# Design review: a nanobody against a stress-response A/B barrel protein

The target is a bacterial stress-response A/B barrel domain-containing protein. Its binding site spans helices and neighbouring strands, mixing aromatic and aliphatic side chains with arginines.

Target sequence: MFRHVVMFWWKPGVSDAQIAAVSTGLASLPGQIGEIQRYEHGSDLGVGGDNADYVLLADFKNFDEWHIYATHEAHVEVLETSIRPILERIERIQYDVT

Starting nanobody: QVQLVESGGGLVQAGGSLRLSCAASRSIDSSKVLGWYRQAPGKQRELVADIYKNGRAFYADSVKGRFTIARDNAKNTAYLQMNSLKPEDTAVYYCNARSEDGLEPELWGQGTQVTVSS

Folding the sequences together gives this model.
Amino acid sequence: MFRHVVMFWWKPGVSDAQIAAVSTGLASLPGQIGEIQRYEHGSDLGVGGDNADYVLLADFKNFDEWHIYATHEAHVEVLETSIRPILERIERIQYDVT
Amino acid sequence: QVQLVESGGGLVQAGGSLRLSCAASRSIDSSKVLGWYRQAPGKQRELVADIYKNGRAFYADSVKGRFTIARDNAKNTAYLQMNSLKPEDTAVYYCNARSEDGLEPELWGQGTQVTVSS
């Protein structure tokens, strides 16, 4: 299983409505992108002061199916309209889960 | 500014081979994804192949087993080896460089024509 994990930091002054738009956009993707095996996302709980603001965890069968997701028009739409306008910093990792 | 320049296009008979090159004017950041796209007349531009910094590559189904993408970071160059060419491979081929995080504009070459005669 190919696992993709992304952590986001939002720009200062981002509203709850803007973050809700991210969650809504991401939640729509499993119904449009059949390659998605697992898709979990949400805001940080605020336990740690230096944590990321938001996380996405996604699983795919292999690299090729992750690549289809990464370049899929529906995913790119969410990135361009909801995420990029409010994004300060992004960090990501991919690894194999047996 | 980094500029991408394609070469190696031309006319070839079906079953033949071509090797496309994409030279960058400066070092390509190893974190950038290098790719080849193509556009036939009256069709939308489509991804042909991408190659990631670790050498992992993605291929469109229509070219799997026939095309090979490679990168040489020391020469600031990406290559597309195209074998067993078919008339449907006729298109303008564009080199592309993009960031994985989507925060920077993509870089595009001007394109090189590939024509495969039946």

Every structure here is predicted, and every verdict on binding is computed from those structures rather than measured. Numbering is sequential along each chain, not an antibody scheme.

Initially, the binder's CDR2 loop meets the target helix around Phe63 and His67, while CDR3 reaches target Arg84, Ile90 and Arg92. Each round alters the parent sequence, the best design so far, and replacements carry forward only where stated.

## 1. Aspartate 101 to alanine

Binder Asp101 starts against target Ile90. With alanine, predicted binding is essentially unchanged, and the parent sequence stands. Ala101 only grazes target Leu79, Ile90 and Arg92, and a salt bridge from binder Lys64 to target Asp64 disappears. The aspartate seems to contribute little at this stage.

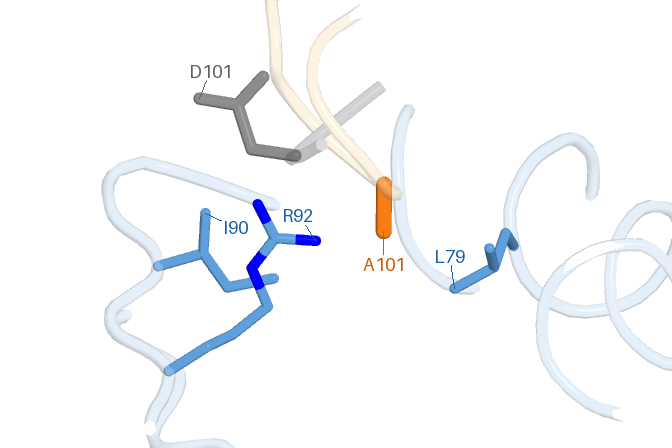
Aspartate 101 to alanine, with the old side chain gray, the new one orange, and target Leu79, Ile90 and Arg92 blue. In every panel, a dashed line is a polar contact in that particular model; a bond that most other predictions lack is treated as absent in the text.

## 2. Arginine 56 to glutamate, phenylalanine 58 to alanine

Binder Arg56 rests on target Phe63, while Phe58 covers target Asp64, His67 and Ile68. The variant is expected to be a stronger binder and becomes the parent sequence.

Glu56 still meets Phe63, Ala58 touches only His67, and the Lys64 bridge is lost. In CDR3, binder Glu100 gains target Trp66, and binder Leu103 gains target Ile83 plus a backbone hydrogen bond to target Arg84. Changing CDR2 may let the other loop settle more closely.

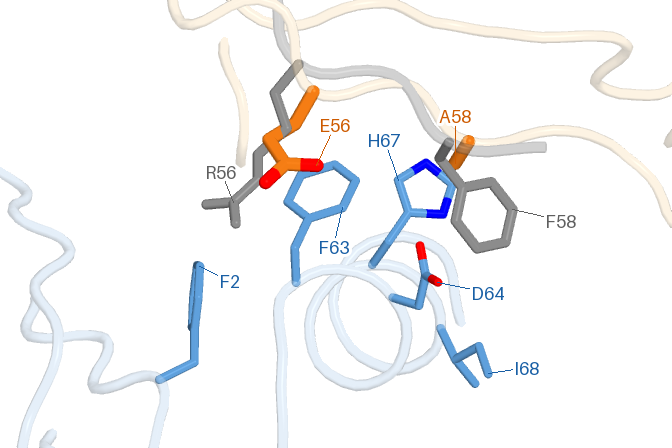
Arginine 56 to glutamate and phenylalanine 58 to alanine, near target Phe63, Asp64, His67 and Ile68.

## 3. Aspartate 101 to glycine, glutamate 104 to threonine

Binder Asp101 now forms a salt bridge with target Arg92, and Glu104 brushes target Arg84, Ile90 and Arg92. Together these replacements make binding far less likely, by the model, and no reliable pose emerges. Removing two acids near arginines may be responsible, though their effects cannot be separated.

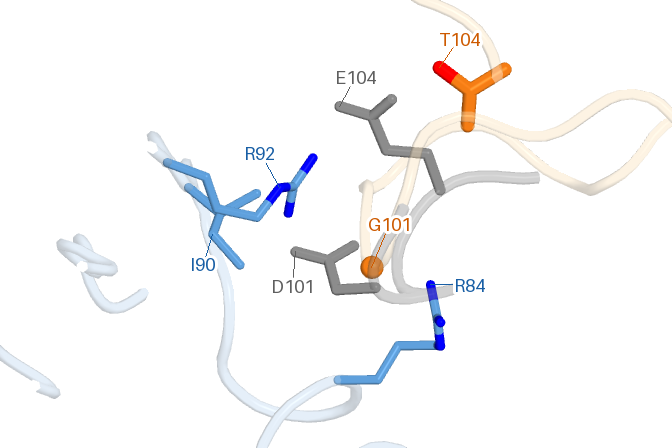
Aspartate 101 to glycine and glutamate 104 to threonine, with target Arg84, Ile90 and Arg92.

## 4. Tyrosine 52 to phenylalanine, glutamate 56 to glutamine

Binder Tyr52 lies against target Phe63, Trp66 and His67, with Glu56 also on Phe63. The predicted effect is negative. Both new residues keep the same partners, so contacts do not reveal whether the missing hydroxyl or the missing charge matters.

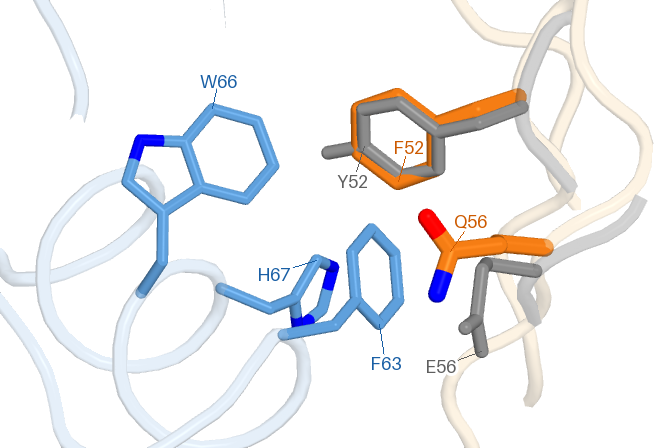
Tyrosine 52 to phenylalanine and glutamate 56 to glutamine, beside target Phe63, Trp66 and His67.

## 5. Serine 99 to asparagine, leucine 103 to valine

Binder Ser99 skims target Arg92, while Leu103 nestles among target Leu79, Ile83, Arg84 and Leu87. This variant is a poorer predicted binder. Asn99 remains peripheral. Val103 keeps Leu87 and the backbone bond to Arg84 and adds target Ile90, but loses Leu79 and Ile83. Valine may be too short, although it is not tested alone.

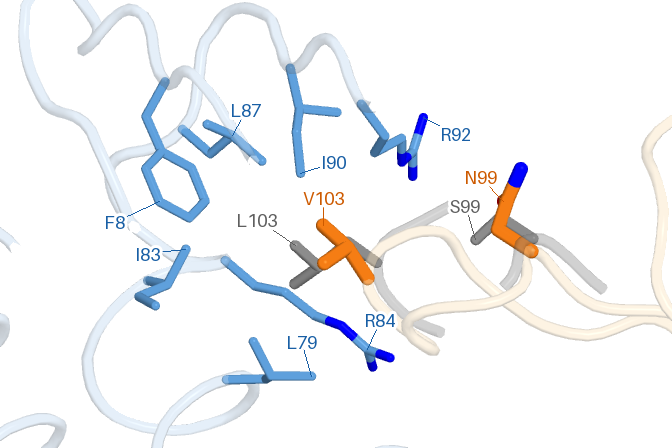
Serine 99 to asparagine and leucine 103 to valine, with target Leu79, Ile83, Arg84, Leu87 and Arg92.

## 6. Tyrosine 52 to glutamate, leucine 103 to serine

Binder Tyr52 occupies the target's aromatic patch at Phe63 and Trp66, and binder Leu103 its aliphatic patch around Leu79. The pair of replacements is expected to reduce affinity sharply. The model finds no dependable docking, plausibly because both patches receive polar partners at once.

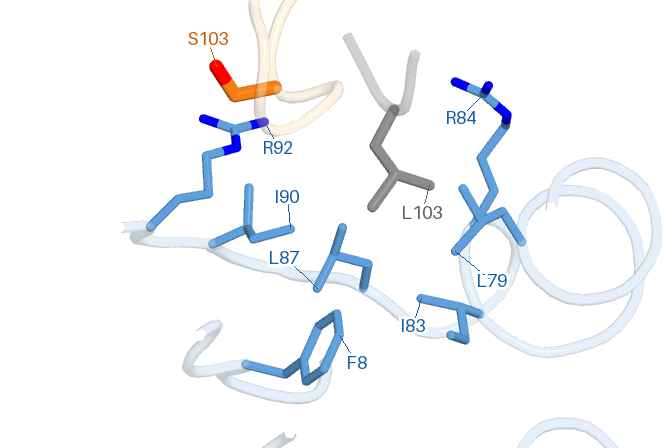
Leucine 103 to serine, overlaid on the earlier design's pose, with target Leu79, Ile83, Arg84 and Leu87.

## 7. Aspartate 50 to tyrosine, serine 99 to glycine

Binder Asp50 hydrogen-bonds to target His67, whereas Ser99 hardly reaches target Arg92. A much weaker binder is expected, and its placement becomes uncertain. Tyrosine may crowd the histidine, or glycine may loosen CDR3.

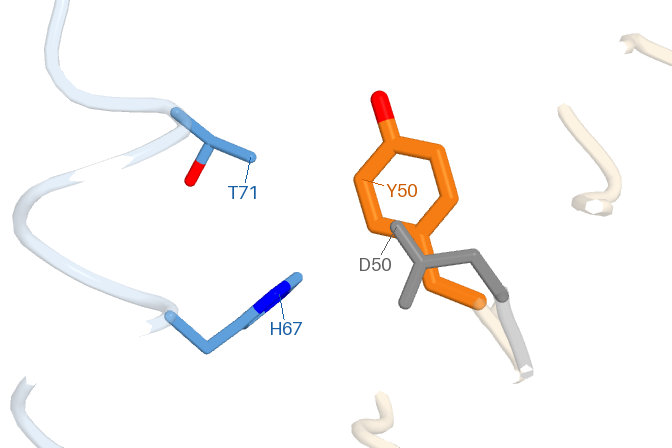
Aspartate 50 to tyrosine, near target His67 and Thr71.

## 8. Glutamate 56 to arginine, alanine 58 to tyrosine

Binder Glu56 and Ala58 touch target Phe63 and His67, respectively. By the model, the variant is less likely to bind. Arg56 keeps Phe63, Tyr58 spreads over target Asp64, His67 and Ile68, and binder Lys64 regains its bridge. However, binder Glu100 loses target Trp66, and Leu103 loses target Leu79 and Ile83. Extra contact around CDR2 seems to come at CDR3's expense.

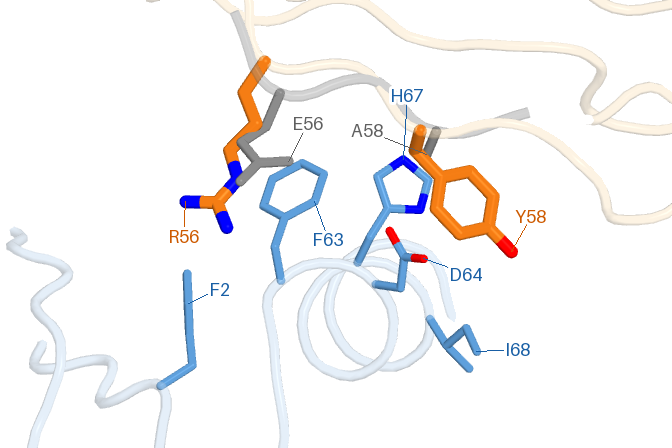
Glutamate 56 to arginine and alanine 58 to tyrosine, with target Phe63, Asp64, His67 and Ile68.

## 9. Tyrosine 52 to leucine

The ring of binder Tyr52 contacts target Phe63, Trp66 and His67. Leucine has a strongly negative predicted effect, leaving no convincing complex. Hydrophobicity alone appears insufficient here, perhaps because a flat ring fits these aromatic neighbours better than a branched chain.

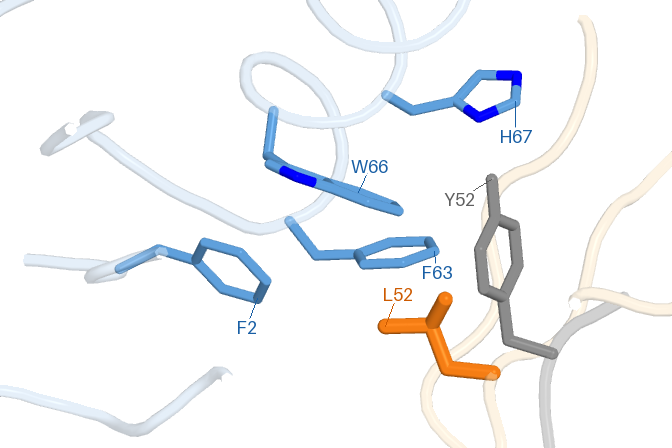
Tyrosine 52 to leucine, beside target Phe63, Trp66 and His67.

## 10. Leucine 103 to lysine

Binder Leu103 sits among target Leu79, Ile83, Arg84 and Leu87. The lysine variant is a far poorer predicted binder and cannot be placed reliably. A positive charge probably suits neither the nonpolar patch nor the adjacent arginine.

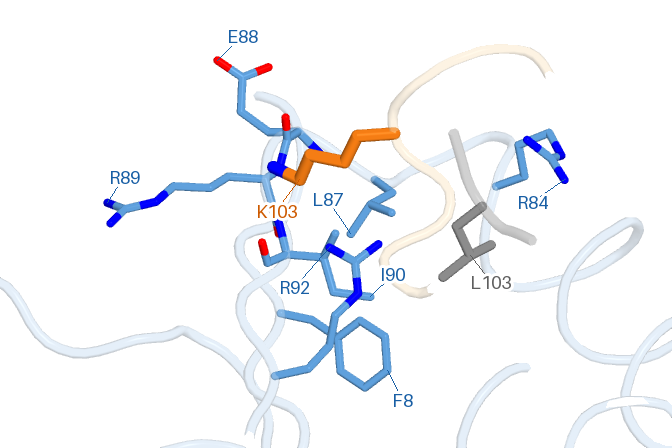
Leucine 103 to lysine, overlaid on the earlier design's pose, with target Arg84, Leu87 and Ile90.

## 11. Glutamate 56 to arginine

Binder Glu56 leans on target Phe63. Restoring arginine alone is expected to reduce affinity. The Phe63 contact persists, but binder Glu100 loses target Trp66 and Leu103 loses target Ile83. This isolates a benefit of glutamate, possibly through how the nanobody sits, while the value of Ala58 alone remains unresolved.

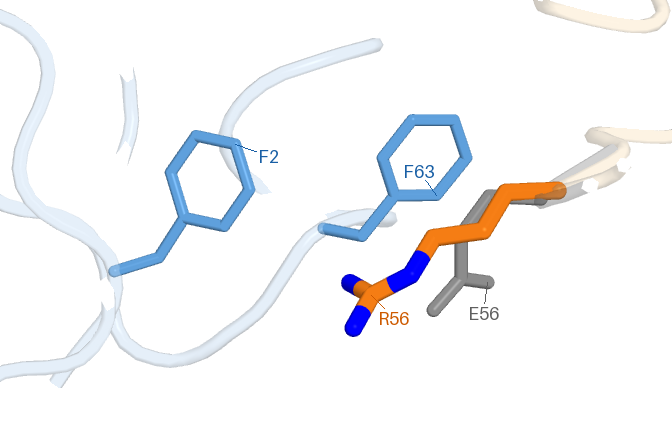
Glutamate 56 to arginine, near target Phe2 and Phe63.

## 12. Glutamate 100 to arginine

Binder Glu100 lies against target Trp66 and Arg92. Reversing its charge makes binding much less likely in the model, with no trustworthy pose. Repulsion from Arg92 is a reasonable explanation.

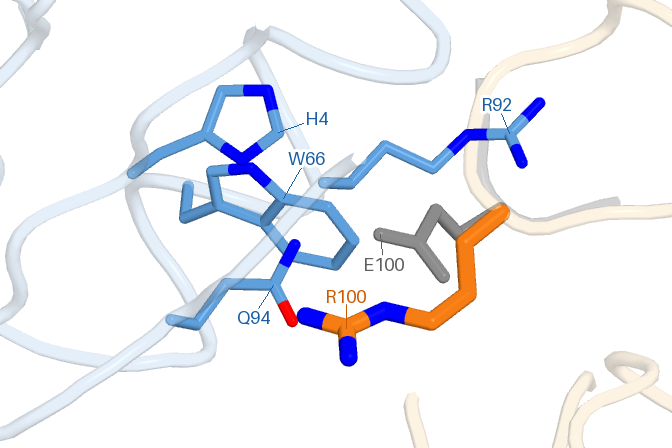
Glutamate 100 to arginine, overlaid on the earlier design's pose, with target His4, Trp66, Arg92 and Gln94.

## 13. Glycine 102 to tyrosine

Binder Gly102 hydrogen-bonds through its backbone to target Arg84. Tyrosine is expected to enhance affinity and joins the parent sequence. Its ring reaches target Thr71 and Val76, and this added surface apparently outweighs binder Leu103 losing target Ile83 and Leu87.

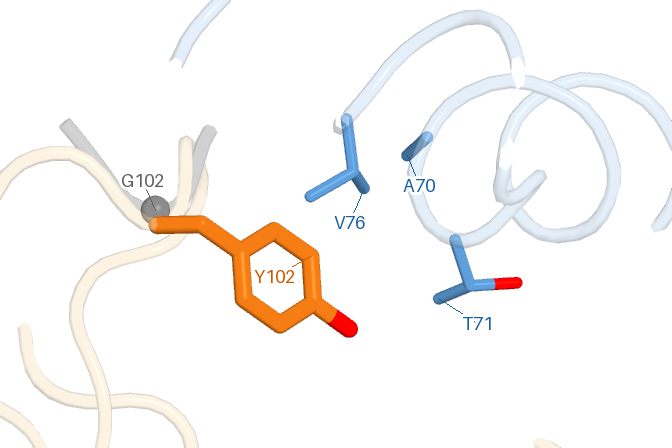
Glycine 102 to tyrosine, with target Ala70, Thr71 and Val76.

## 14. Arginine 98 to tyrosine

Binder Arg98 makes only glancing contact with target His67 and Thr71. The variant is expected to be a much weaker binder. Tyr98 finds no consistent partner, binder Asp101 loses its bridge to target Arg92, and binder Tyr102 shifts from target Thr71 and Val76 to Leu79. Arg98 may therefore support the shape of CDR3.

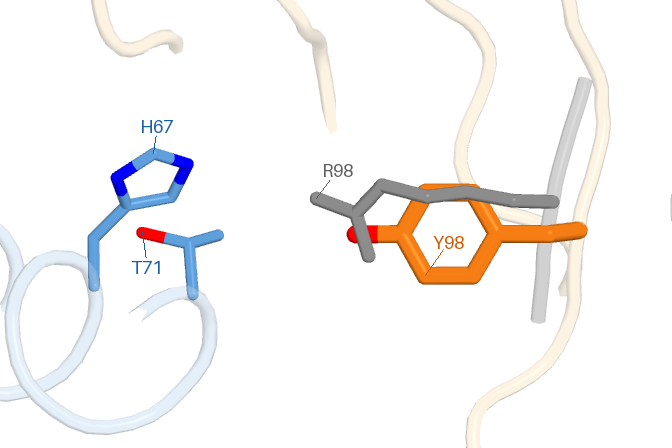
Arginine 98 to tyrosine, near target His67 and Thr71.

## 15. Aspartate 101 to glutamine, tyrosine 102 to phenylalanine

Binder Asp101 pairs with target Arg92, and Tyr102 rests on target Thr71 and Val76. The result is a poorer predicted binder. Gln101 trades the salt bridge for contact with target Ile90. Phe102 moves to target Leu79, Ile90 and Arg92, with a backbone bond to Arg84, and neighbouring loop contacts also shift. Either replacement could drive this rearrangement.

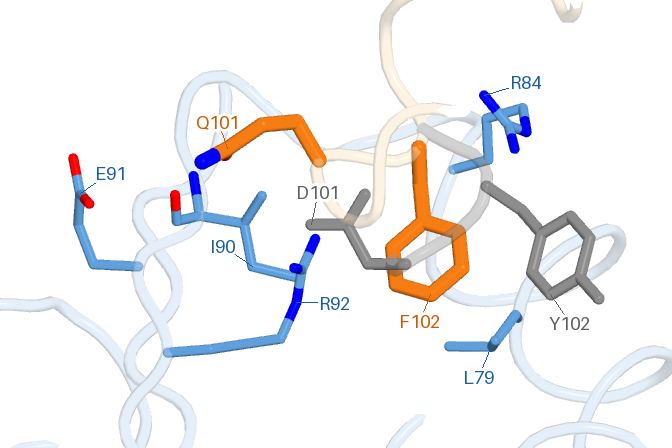
Aspartate 101 to glutamine and tyrosine 102 to phenylalanine, with the old binder overlaid on the new pose near target Leu79, Arg84, Ile90 and Arg92.

## 16. Glutamate 100 to glutamine

In the current parent sequence, binder Glu100 forms a salt bridge with target Arg92. The predicted effect of glutamine is positive, and it is carried forward. Gln100 stays against Arg92 and hydrogen-bonds to target Gln94. With binder Asp101 already pairing with that arginine, a neutral amide may be more useful than another acid.

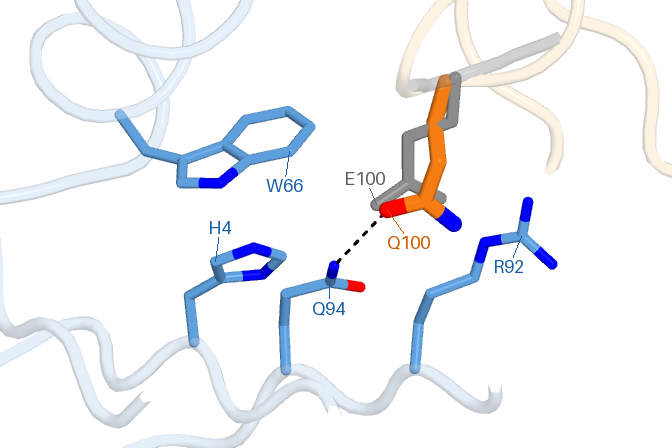
Glutamate 100 to glutamine, with target His4, Trp66, Arg92 and Gln94.

## 17. Aspartate 101 to phenylalanine

Binder Asp101 holds the salt bridge to target Arg92. Phenylalanine is expected to reduce affinity greatly. Its ring reaches target His4, Trp66, Ala70, His75, Leu79 and Arg92, but the bridge is gone and binder Gln100 no longer lies against Arg92. Broader contact apparently cannot replace the charge pair.

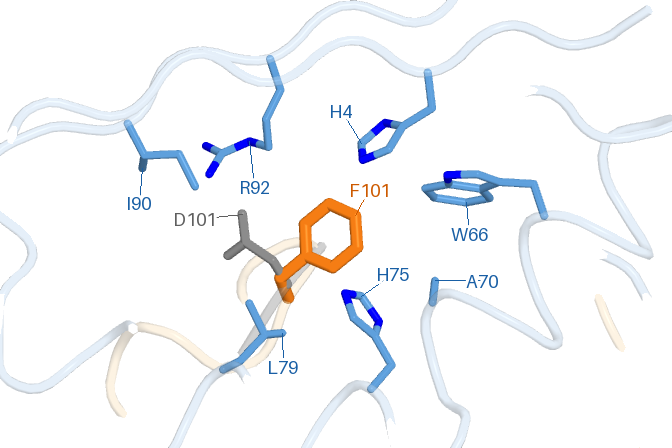
Aspartate 101 to phenylalanine, among target His4, Trp66, His75, Leu79 and Arg92.

## 18. Aspartate 101 to tryptophan

The starting point is again binder Asp101 paired with target Arg92. Tryptophan gives a far poorer predicted binder. It contacts target His4, Val6, His75, Leu79 and Arg92, while binder Leu103 gains target Ile90. As with phenylalanine, the likely cost is losing both the bridge and Gln100's packing against Arg92.

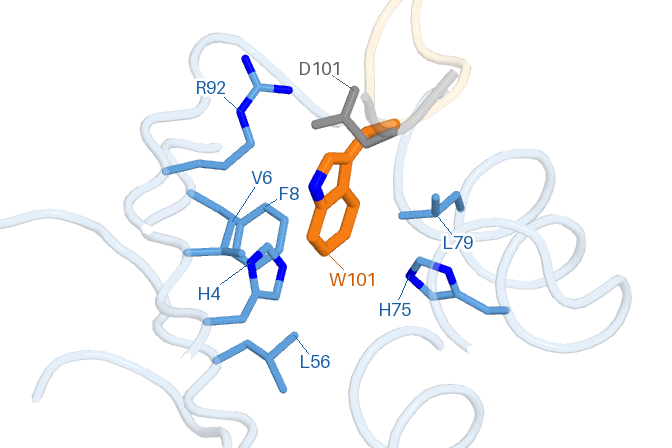
Aspartate 101 to tryptophan, among target His4, Val6, His75, Leu79 and Arg92.

## 19. Aspartate 50 to serine

Binder Asp50 touches and hydrogen-bonds to target His67. With serine, a weaker binder is expected. Ser50 makes no lasting target contact, probably because it is too short to reach the histidine.

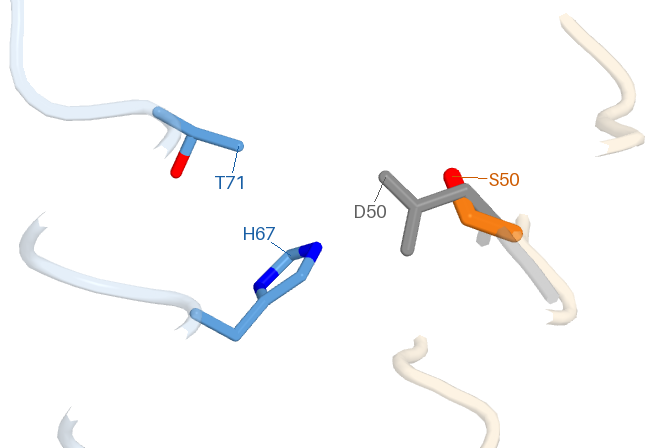
Aspartate 50 to serine, near target His67 and Thr71.

## The resulting design

The best design combines arginine 56 to glutamate, phenylalanine 58 to alanine, glutamate 100 to glutamine and glycine 102 to tyrosine. It is a far better predicted binder than the start, with a confidently modelled interface.

Final sequence: QVQLVESGGGLVQAGGSLRLSCAASRSIDSSKVLGWYRQAPGKQRELVADIYKNGEAAYADSVKGRFTIARDNAKNTAYLQMNSLKPEDTAVYYCNARSQDYLEPELWGQGTQVTVSS

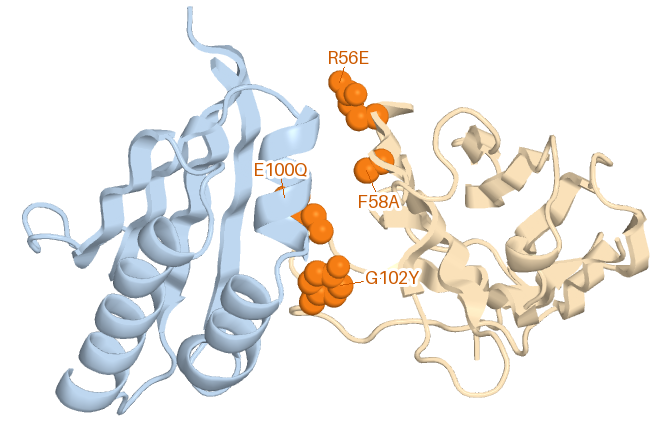
The whole final complex, with the target pale blue, the binder pale orange and side chains that differ from the start as orange spheres.

## What this target wants from a binder

In CDR2, the predictions favor Asp50 to hydrogen-bond with target His67, and an aromatic Tyr52 against target Phe63, Trp66 and His67. Glutamate is preferred to arginine at binder position 56, alongside a small Ala58 whose separate contribution is uncertain.

In CDR3, they favor surrounding target Arg92 with the acids Asp101 and Glu104, both salt-bridged to it in the final model, and a neutral Gln100 that also reaches target Gln94. Binder Tyr102 supplies a ring against target Val76, binder Leu103 a nonpolar chain against target Leu79, and both make backbone hydrogen bonds to target Arg84. Binder Arg98 appears worth keeping despite little direct contact.

The predictions argue against positive charge at binder positions 100 and 103, nonaromatic residues at 52, and large aromatics at 101. Added contact tends not to help when it costs the Arg92 salt bridge.